Designing a nanobody against a Companilactobacillus bacteriocin immunity protein

The starting design is a 120-residue nanobody (VHH) that sits against a mostly helical face of a bacteriocin immunity protein from Companilactobacillus. All structures and binding effects described here are inferred by computation, and none has been observed experimentally.

Target sequence, possibly one domain of the protein: MKTNQEKVDEMMNQLSTAFSDPEVKKYSELKDLIFKAATELEKNGNVDLVSSRLSKKMTIYYLSHKKEFPRAAVDLFNQISQRRMKYDSTALAAIMLPVVF

Starting nanobody: EVQLVESGGGLVQAGGSLRLSCAASGFTFPIELMTWYRQAPGKEREWVAAISSNGRTRYADSVKGRFTISRDNSKNTVYLQMNSLKPEDTAVYYCNVLEDVGYFYDNEYWGQGTQVTVSS

Predicted complex (target, then binder):
């Protein structure tokens, strides 16, 4: 099984990949969410909690904005959703179902 | 002190209508999302509809076209207009509010629920 540090490194790589994506760069609020998640993960090392918080914020971002949710954001959401069961309610999954395939 | 006060539930015949209200008060920070859930006996709680602070809405497939969520920002109140009600809509309906407390955090609050019973 992965150590906590291996999980942190994996999530940091996933956040970095999304943050660097050209389509994500067009949307400053989305970039800011990813940056804040990375900052929080460096501070506390709690992969499950940060995944839960980022999932909530990404869902609200998706619901609140006119613009499409770029593929890199969908990929990140799917990656962190595998971790969020520990902290999340079912509402986030239901709202995001039309986007995440 | 945060309070969510739900109202508008009751007994109605199939094909009828009800309007649920959830008045939210006592929040220190902006409300970013208001949501209705429902739970039928013996089933898991399921999402019904959501409305964001800028008025964008989403609906579960099972209620789309029949239910309308709206909000009055001046009163921090969310409404659920339920038309063409079916026995399958029978459930306790819960209001949920997300408060944006800044820097990657939120607080989540639940109402006590209001019973909706749709007879055939």
């Amino acid at each position: 099984m992965k150590t906590n540090q291996e999980k942190v490194d994996e999530m940091m790589n996933q956040l970095s990949t999304a943050f660097s994506d050209p389509e994500v760069k067009k949307y400053s609020e989305l970039k800011d969410l990813i940056f804040k998640a990375a900052t929080e993960l460096e501070k506390n090392g709690n992969v499950d909690l940060v995944s839960s918080r980022l999932s909530k914020k990404m869902t609200i971002y998706y619901l609140s904005h006119k613009k499409e949710f770029p593929r890199a954001a969908v990929d990140l959401f799917n990656q962190i959703s595998q971790r969020r069961m520990k902290y999340d309610s079912t509402a986030l999954a239901a709202i995001m179902l039309p986007v995440v395939f | 002190e945060v309070q969510l006060v739900e109202s508008g539930g009751g007994l109605v015949q199939a094909g009828g209508s009800l309007r649920l209200s959830c008045a939210a008060s006592g929040f220190t920070f902006p409300i970013e999302l208001m949501t209705w859930y429902r739970q039928a006996p013996g089933k898991e709680r399921e999402w019904v509809a959501a409305i964001s602070s800028n008025g964008r809405t989403r609906y579960a497939d099972s209620v789309k076209g029949r239910f309308t969520i709206s909000r009055d920002n001046s009163k921090n109140t969310v409404y659920l207009q339920m038309n063409s009600l079916k026995p399958e809509d029978t459930a306790v309906y819960y209001c949920n509010v997300l408060e944006d407390v800044g820097y990657f955090y939120d607080n989540e609050y639940w109402g006590q629920g209001t019973q909706v019973t749709v007879s055939s």

Residues are numbered sequentially along each chain, without an antibody numbering scheme. In CDR3, Y103 lies against target K36, F104 covers target A37, V50, R53 and L54, and Y105 hydrogen-bonds to target E40 and R53. Binder D100 and CDR1 residue E32 form salt bridges with target K57, while binder D106 pairs with target K56. CDR2 rests on target L63 and S64, and framework residues Y37 and W47 meet target A91, A94 and I95. Each round makes its substitutions in the running best and is compared with it.

Round 1 combines R58L in CDR2 with L98M in CDR3, and the variant is expected to be a weaker binder. Binder R58 lies against target L63 and P98, whereas binder L98 only grazes target I60. The variant cannot be placed reliably, so its contacts are unknown and neither substitution can be singled out.

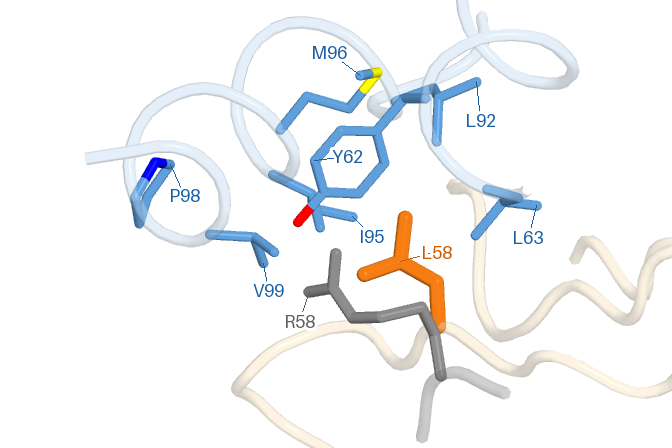
R58L is shown near target L63, I95 and P98, with the old side chain gray, the new one orange and target residues blue. Here and below, any dashes link polar atoms that lie close in one sampled model; the description keeps to bonds found in a majority of the models.

Round 2 makes L98I, and predicted binding is about the same. Isoleucine, which branches closer to the backbone, packs against target K56 and I60. Binder L33 also reaches target I60, binder D106 touches target K57 and binder E108 pairs with target K56, but binder Y105 loses its hydrogen bond to target R53. These changes may offset each other, and the starting design remains the running best.

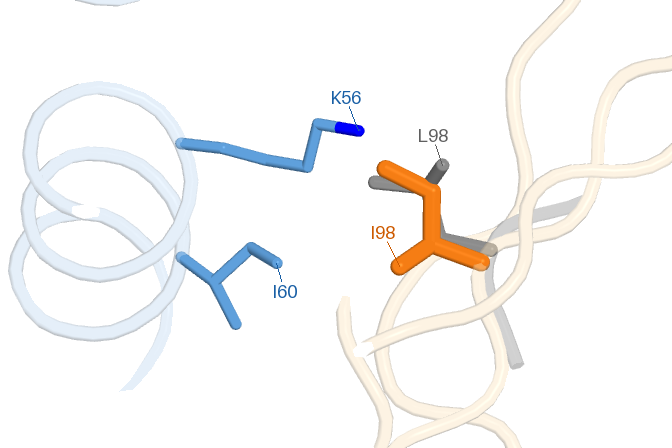
L98I is shown beside target K56 and I60.

Round 3 pairs E32R in CDR1 with F104L in CDR3, giving what is expected to be a weaker binder. No dependable pose emerges. Arginine puts a positive charge where binder E32 pairs with target K57, a plausible source of repulsion. Leucine also shrinks the side chain over target A37, V50 and L54, however, and this round cannot separate the two effects.

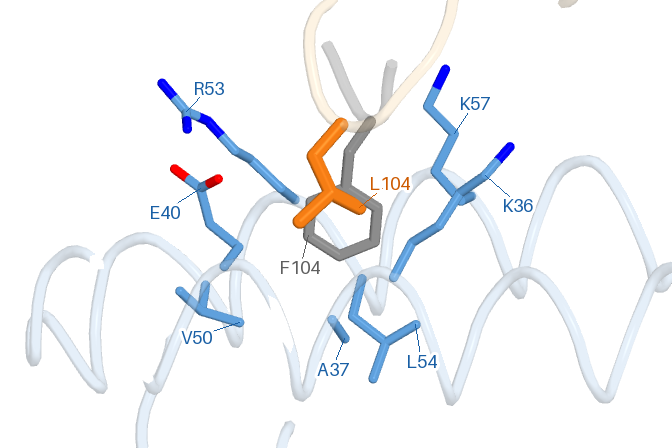
F104L is shown among target A37, V50, R53 and L54.

In round 4, R58E is expected to make a stronger binder. The glutamate keeps contact with target L63, exchanges target P98 for I95, and forms a salt bridge with K66 in a target loop. Offering that lysine an opposite charge probably explains the gain, which comes even though binder Y37 leaves target A91 and binder Y105 loses its hydrogen bond to target R53. R58E is carried forward.

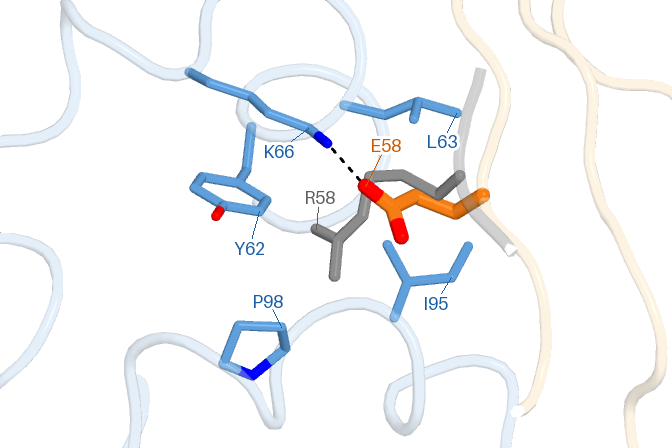
R58E is shown with target L63, K66, I95 and P98.

Round 5 introduces Y103H and F104S in CDR3, and a much weaker binder is expected. In the running best, both aromatic rings touch target K36, and F104 extends across target A37, E40, V50, R53 and L54. The variant has no convincing placement. Smaller or more polar side chains probably cover this patch poorly, though the share of each is unknown.

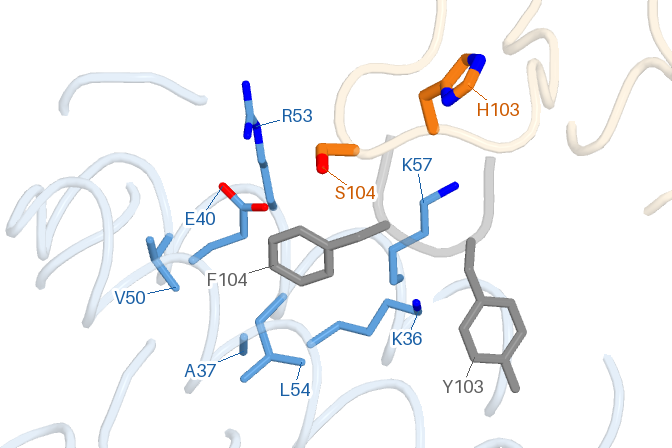
Y103H and F104S are laid onto the earlier design's pose near target K36, A37, R53 and L54.

Round 6 changes the same positions with Y103I and F104L, and the result is expected to be a stronger binder. Binder I103 touches target D32 and L33 as well as K36, and binder L104 retains the phenylalanine's contacts apart from target V50. Elsewhere, binder W47 meets target A91, the backbone of binder G102 hydrogen-bonds to target K57, and binder Y105 regains its bond to target R53. The aliphatic pair may let the loop settle more closely against the helices. Both substitutions are kept, and leucine's acceptance here casts more suspicion on E32R in round 3.

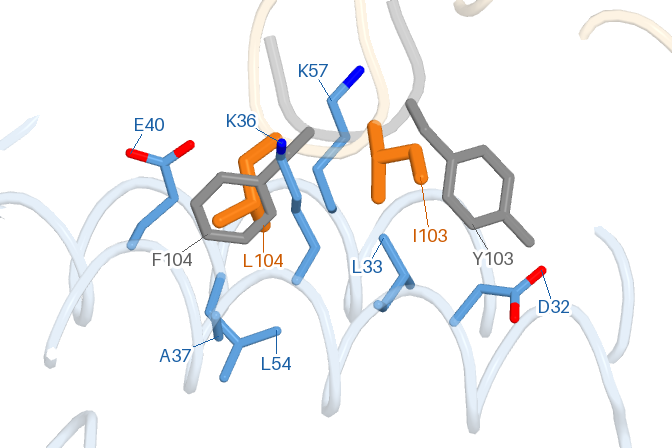
Y103I and F104L are shown against target D32, L33, K36, A37 and L54.

With N54F in CDR2, round 7 is expected to yield a weaker binder. Asparagine both touches target S64 and hydrogen-bonds to its backbone. Phenylalanine still touches the serine but has no side-chain group to make that bond, so the extra hydrophobic bulk seems a poor exchange.

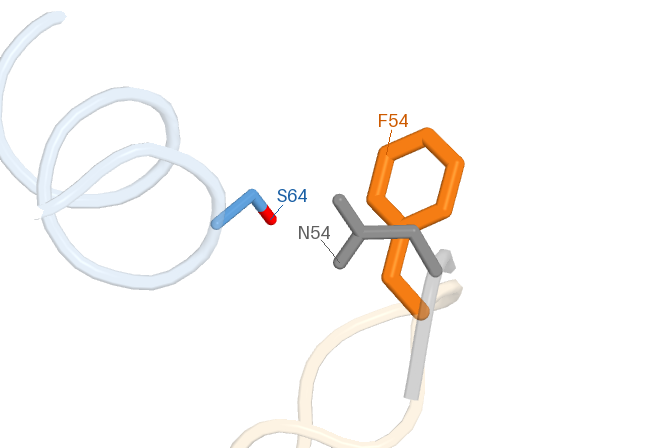
N54F is shown next to target S64.

Round 8 makes E32L in CDR1 and I103L in CDR3, and this variant is expected to bind much more weakly. Its position on the target is uncertain. Leucine cannot reproduce the salt bridge from binder E32 to target K57, and at binder position 103 it changes the shape presented to target D32, L33 and K36. The lost charge is a reasonable suspect, but neither substitution is tested alone.

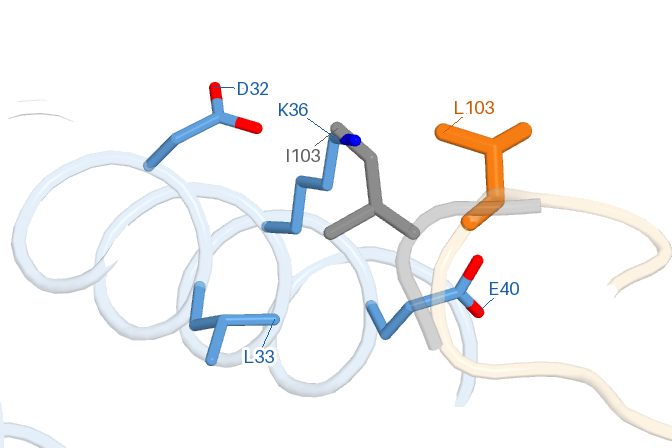
I103L is shown near target D32, L33 and K36.

E58I, the CDR2 substitution of round 9, is expected to give a much weaker binder. The modelling finds no trustworthy pose. Isoleucine might seem suited to target L63 and I95, but it cannot pair with target K66 as glutamate does. Together with round 4, this suggests that the position favors a flexible, charged side chain, preferably an acidic one.

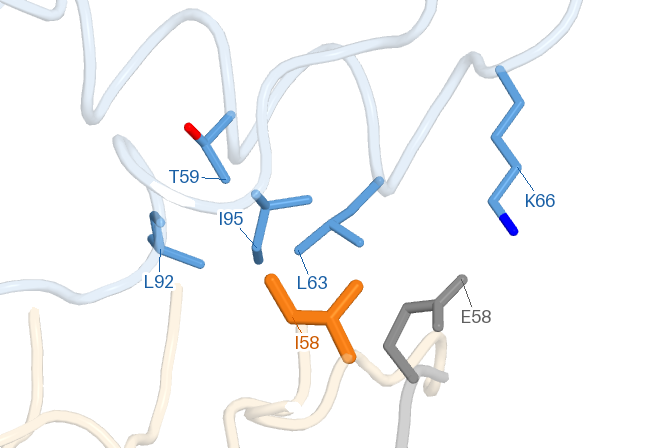
E58I is shown among target L63, K66 and I95.

Round 10 alters CDR3 with D100S and D106Q, and the outcome is expected to be a much weaker binder. The two aspartates form salt bridges with target K57 and K56, respectively, and the neutral variant cannot be positioned with confidence. Removing both charges probably costs attraction to this basic stretch of helix, although it does not show that each is needed.

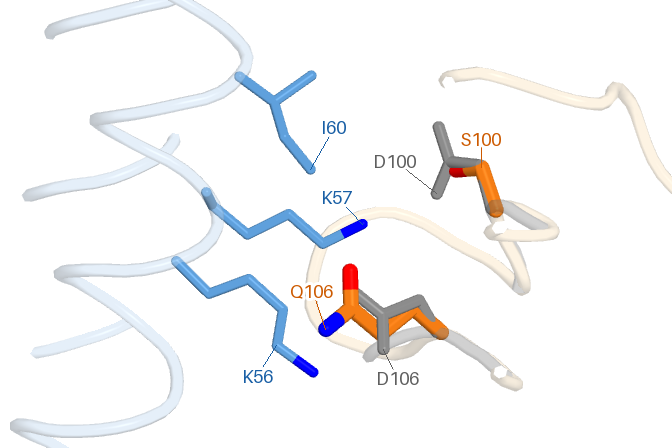
D100S and D106Q are laid onto the earlier design's pose beside target K56, K57 and I60.

In round 11, R56Y in CDR2 and L104I in CDR3 are together expected to make a much weaker binder. Tyrosine keeps the arginine's contacts with target L63 and S64, while isoleucine no longer reaches target L54. The salt bridge to target K56 passes from binder D106 to E108. Shallower packing at binder position 104 may contribute, but these modest changes do not fully explain so large a drop.

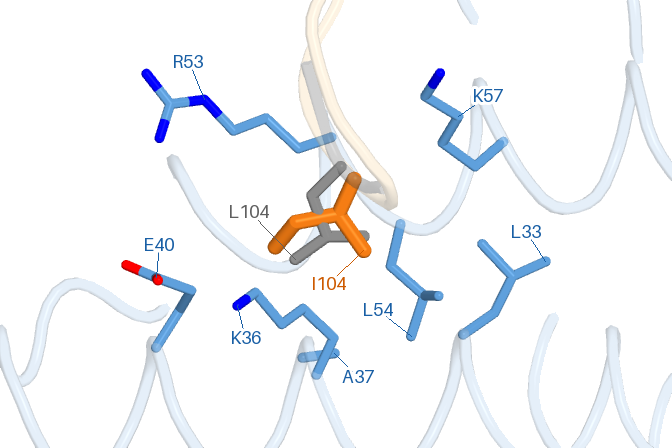
L104I is shown with target K36, A37, E40, R53 and L54.

Round 12 trims CDR3 with I103A, and a much weaker binder is again expected. No reliable pose is found. Alanine is probably too short to cover target D32, L33 and K36 as isoleucine does. Since tyrosine also supports a pose here, substantial side-chain bulk appears to matter.

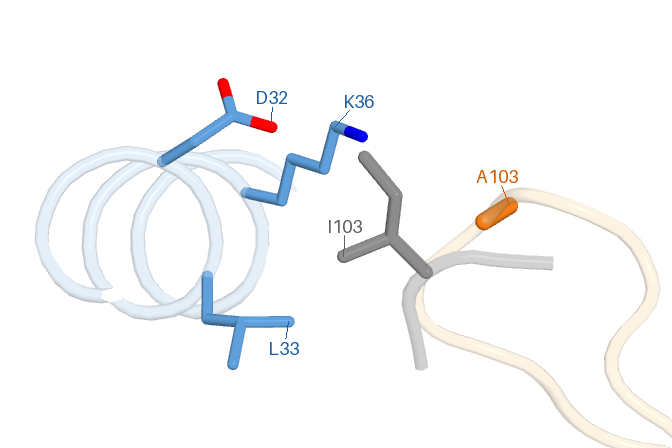
I103A is shown facing target D32, L33 and K36.

For round 13 the substitution is L104Q in CDR3, which is expected to make the nanobody a much weaker binder. Its placement is unresolved. Glutamine is close to leucine in size but brings a polar amide to target A37 and L54. Despite the charged target residues K36, E40 and R53 around it, this site seems to need a hydrophobic occupant.

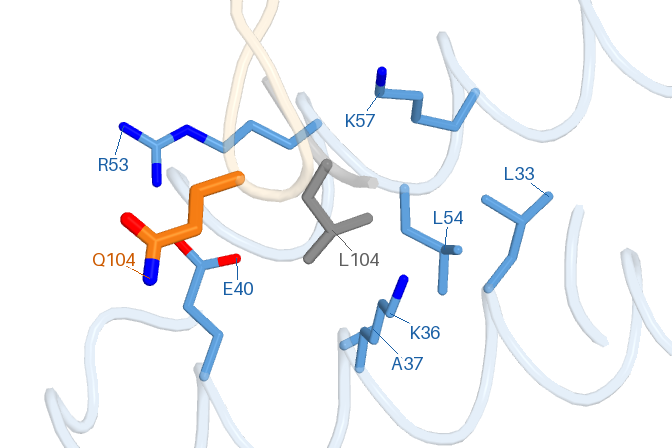
L104Q is shown among target K36, A37, E40, R53 and L54.

Round 14 combines G102R and Y105S in CDR3, for what is expected to be a much weaker binder. In the running best, both positions bond to target K57 through their backbones, and the tyrosine also packs against target R53 and hydrogen-bonds to it and to target E40. The variant lacks a credible pose. Serine removes the ring, while arginine adds bulk and positive charge near a lysine, and either could disrupt the loop.

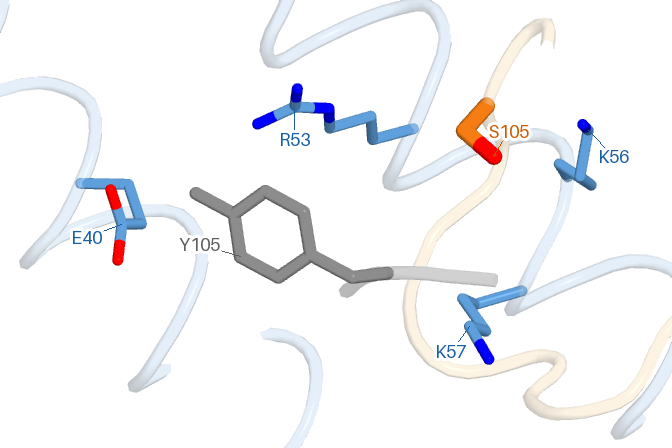
Y105S is laid onto the earlier design's pose near target E40, R53 and K57.

Round 15 returns to L98I, now alongside R58E, Y103I and F104L, and it is expected to give a stronger binder. Isoleucine turns glancing contacts with target K56 and I60 into firmer packing. Binder L33 reaches target L92, binder D106 packs against target K56, and binder E108 forms a salt bridge with that lysine. Binder E58 loses contact with target L63, and binder G102 loses its bond to target K57. L98I is carried forward, and the contrast with round 2 suggests that its value depends on the surrounding residues.

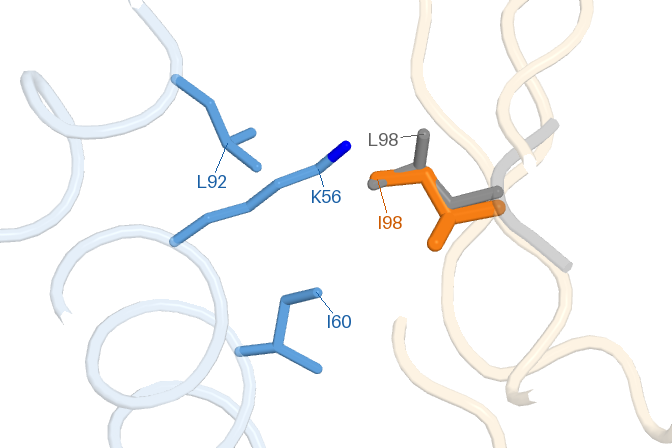
L98I is shown with target K56, I60 and L92.

Round 16 places L33D in CDR1, and the variant is expected to be a much weaker binder. Binder L33 rests against target I60 and L92, and with aspartate no pose can be trusted. Burying a carboxylate against these nonpolar residues is probably costly, even on a target with so many lysines nearby.

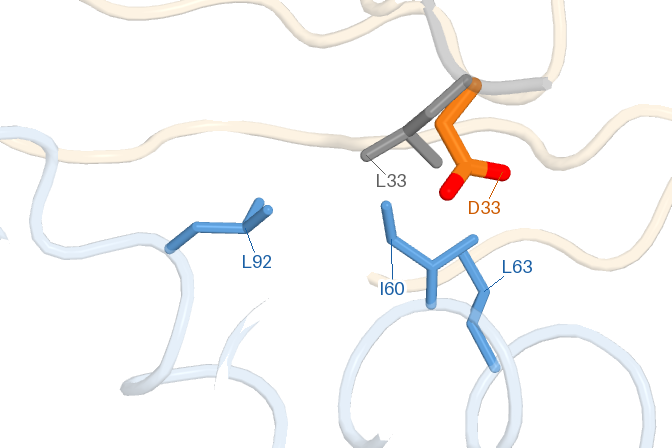
L33D is laid onto the earlier design's pose beside target I60, L63 and L92.

Round 17 makes Y105F and D106Y in CDR3, and the pair is expected to produce a stronger binder. Binder F105 gives up the hydroxyl's hydrogen bonds to target E40 and R53, but still packs against both, adds target K36 and keeps its backbone bond to target K57. Binder Y106 loses the salt bridge to target K56 and lies across target R53, K56 and K57, whose long side chains can suit an aromatic ring. Binder G102 regains its bond to target K57, while binder I98 leaves target K56. Broader packing may outweigh the lost polar bonds, especially as binder E108 still pairs with target K56. Both substitutions are kept, with neither isolated as the cause.

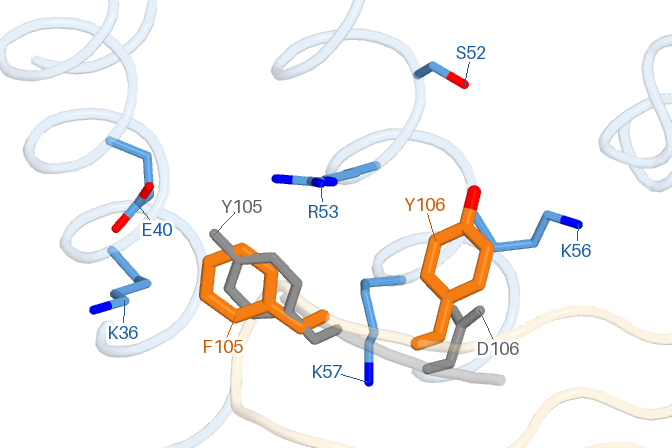
Y105F and D106Y are shown against target K36, E40, R53, K56 and K57.

The best design overall carries R58E, L98I, Y103I, F104L, Y105F and D106Y. Its interface is predicted with confidence, and it is expected to be a much stronger binder than the starting nanobody.

Final nanobody: EVQLVESGGGLVQAGGSLRLSCAASGFTFPIELMTWYRQAPGKEREWVAAISSNGRTEYADSVKGRFTISRDNSKNTVYLQMNSLKPEDTAVYYCNVIEDVGILFYNEYWGQGTQVTVSS

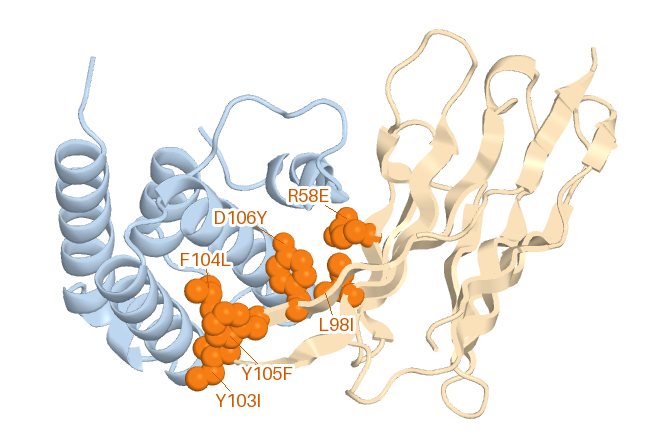
The whole final complex is shown with the target pale blue, the binder pale orange and the side chains that differ from the start as orange spheres.

For this target, the predictions favor a hydrophobic CDR3 segment supported by well-placed acidic residues. Binder I103 and L104 cover the patch around target L33, K36, A37 and L54, and aromatic rings at binder positions 105 and 106 lie along target R53, K56 and K57. Binder L33 and I98 supply nonpolar packing against target I60. The favored acids are binder E58 facing target K66, binder E32 and D100 facing target K57, and binder E108 facing target K56, though only position 58 is tested on its own. Binder N54 provides a hydrogen bond to the backbone of target S64.

The predictions disfavor alanine at binder position 103, polar side chains at 104, aspartate at 33, and hydrophobic replacements at 54 or 58. Variants that remove an acid facing target K57, or change binder G102 and the ring at 105 together, also fare poorly, though these all involve paired substitutions. The modelled preference is for charge where it meets a target lysine and well-fitted nonpolar bulk where the binder lies on the helices.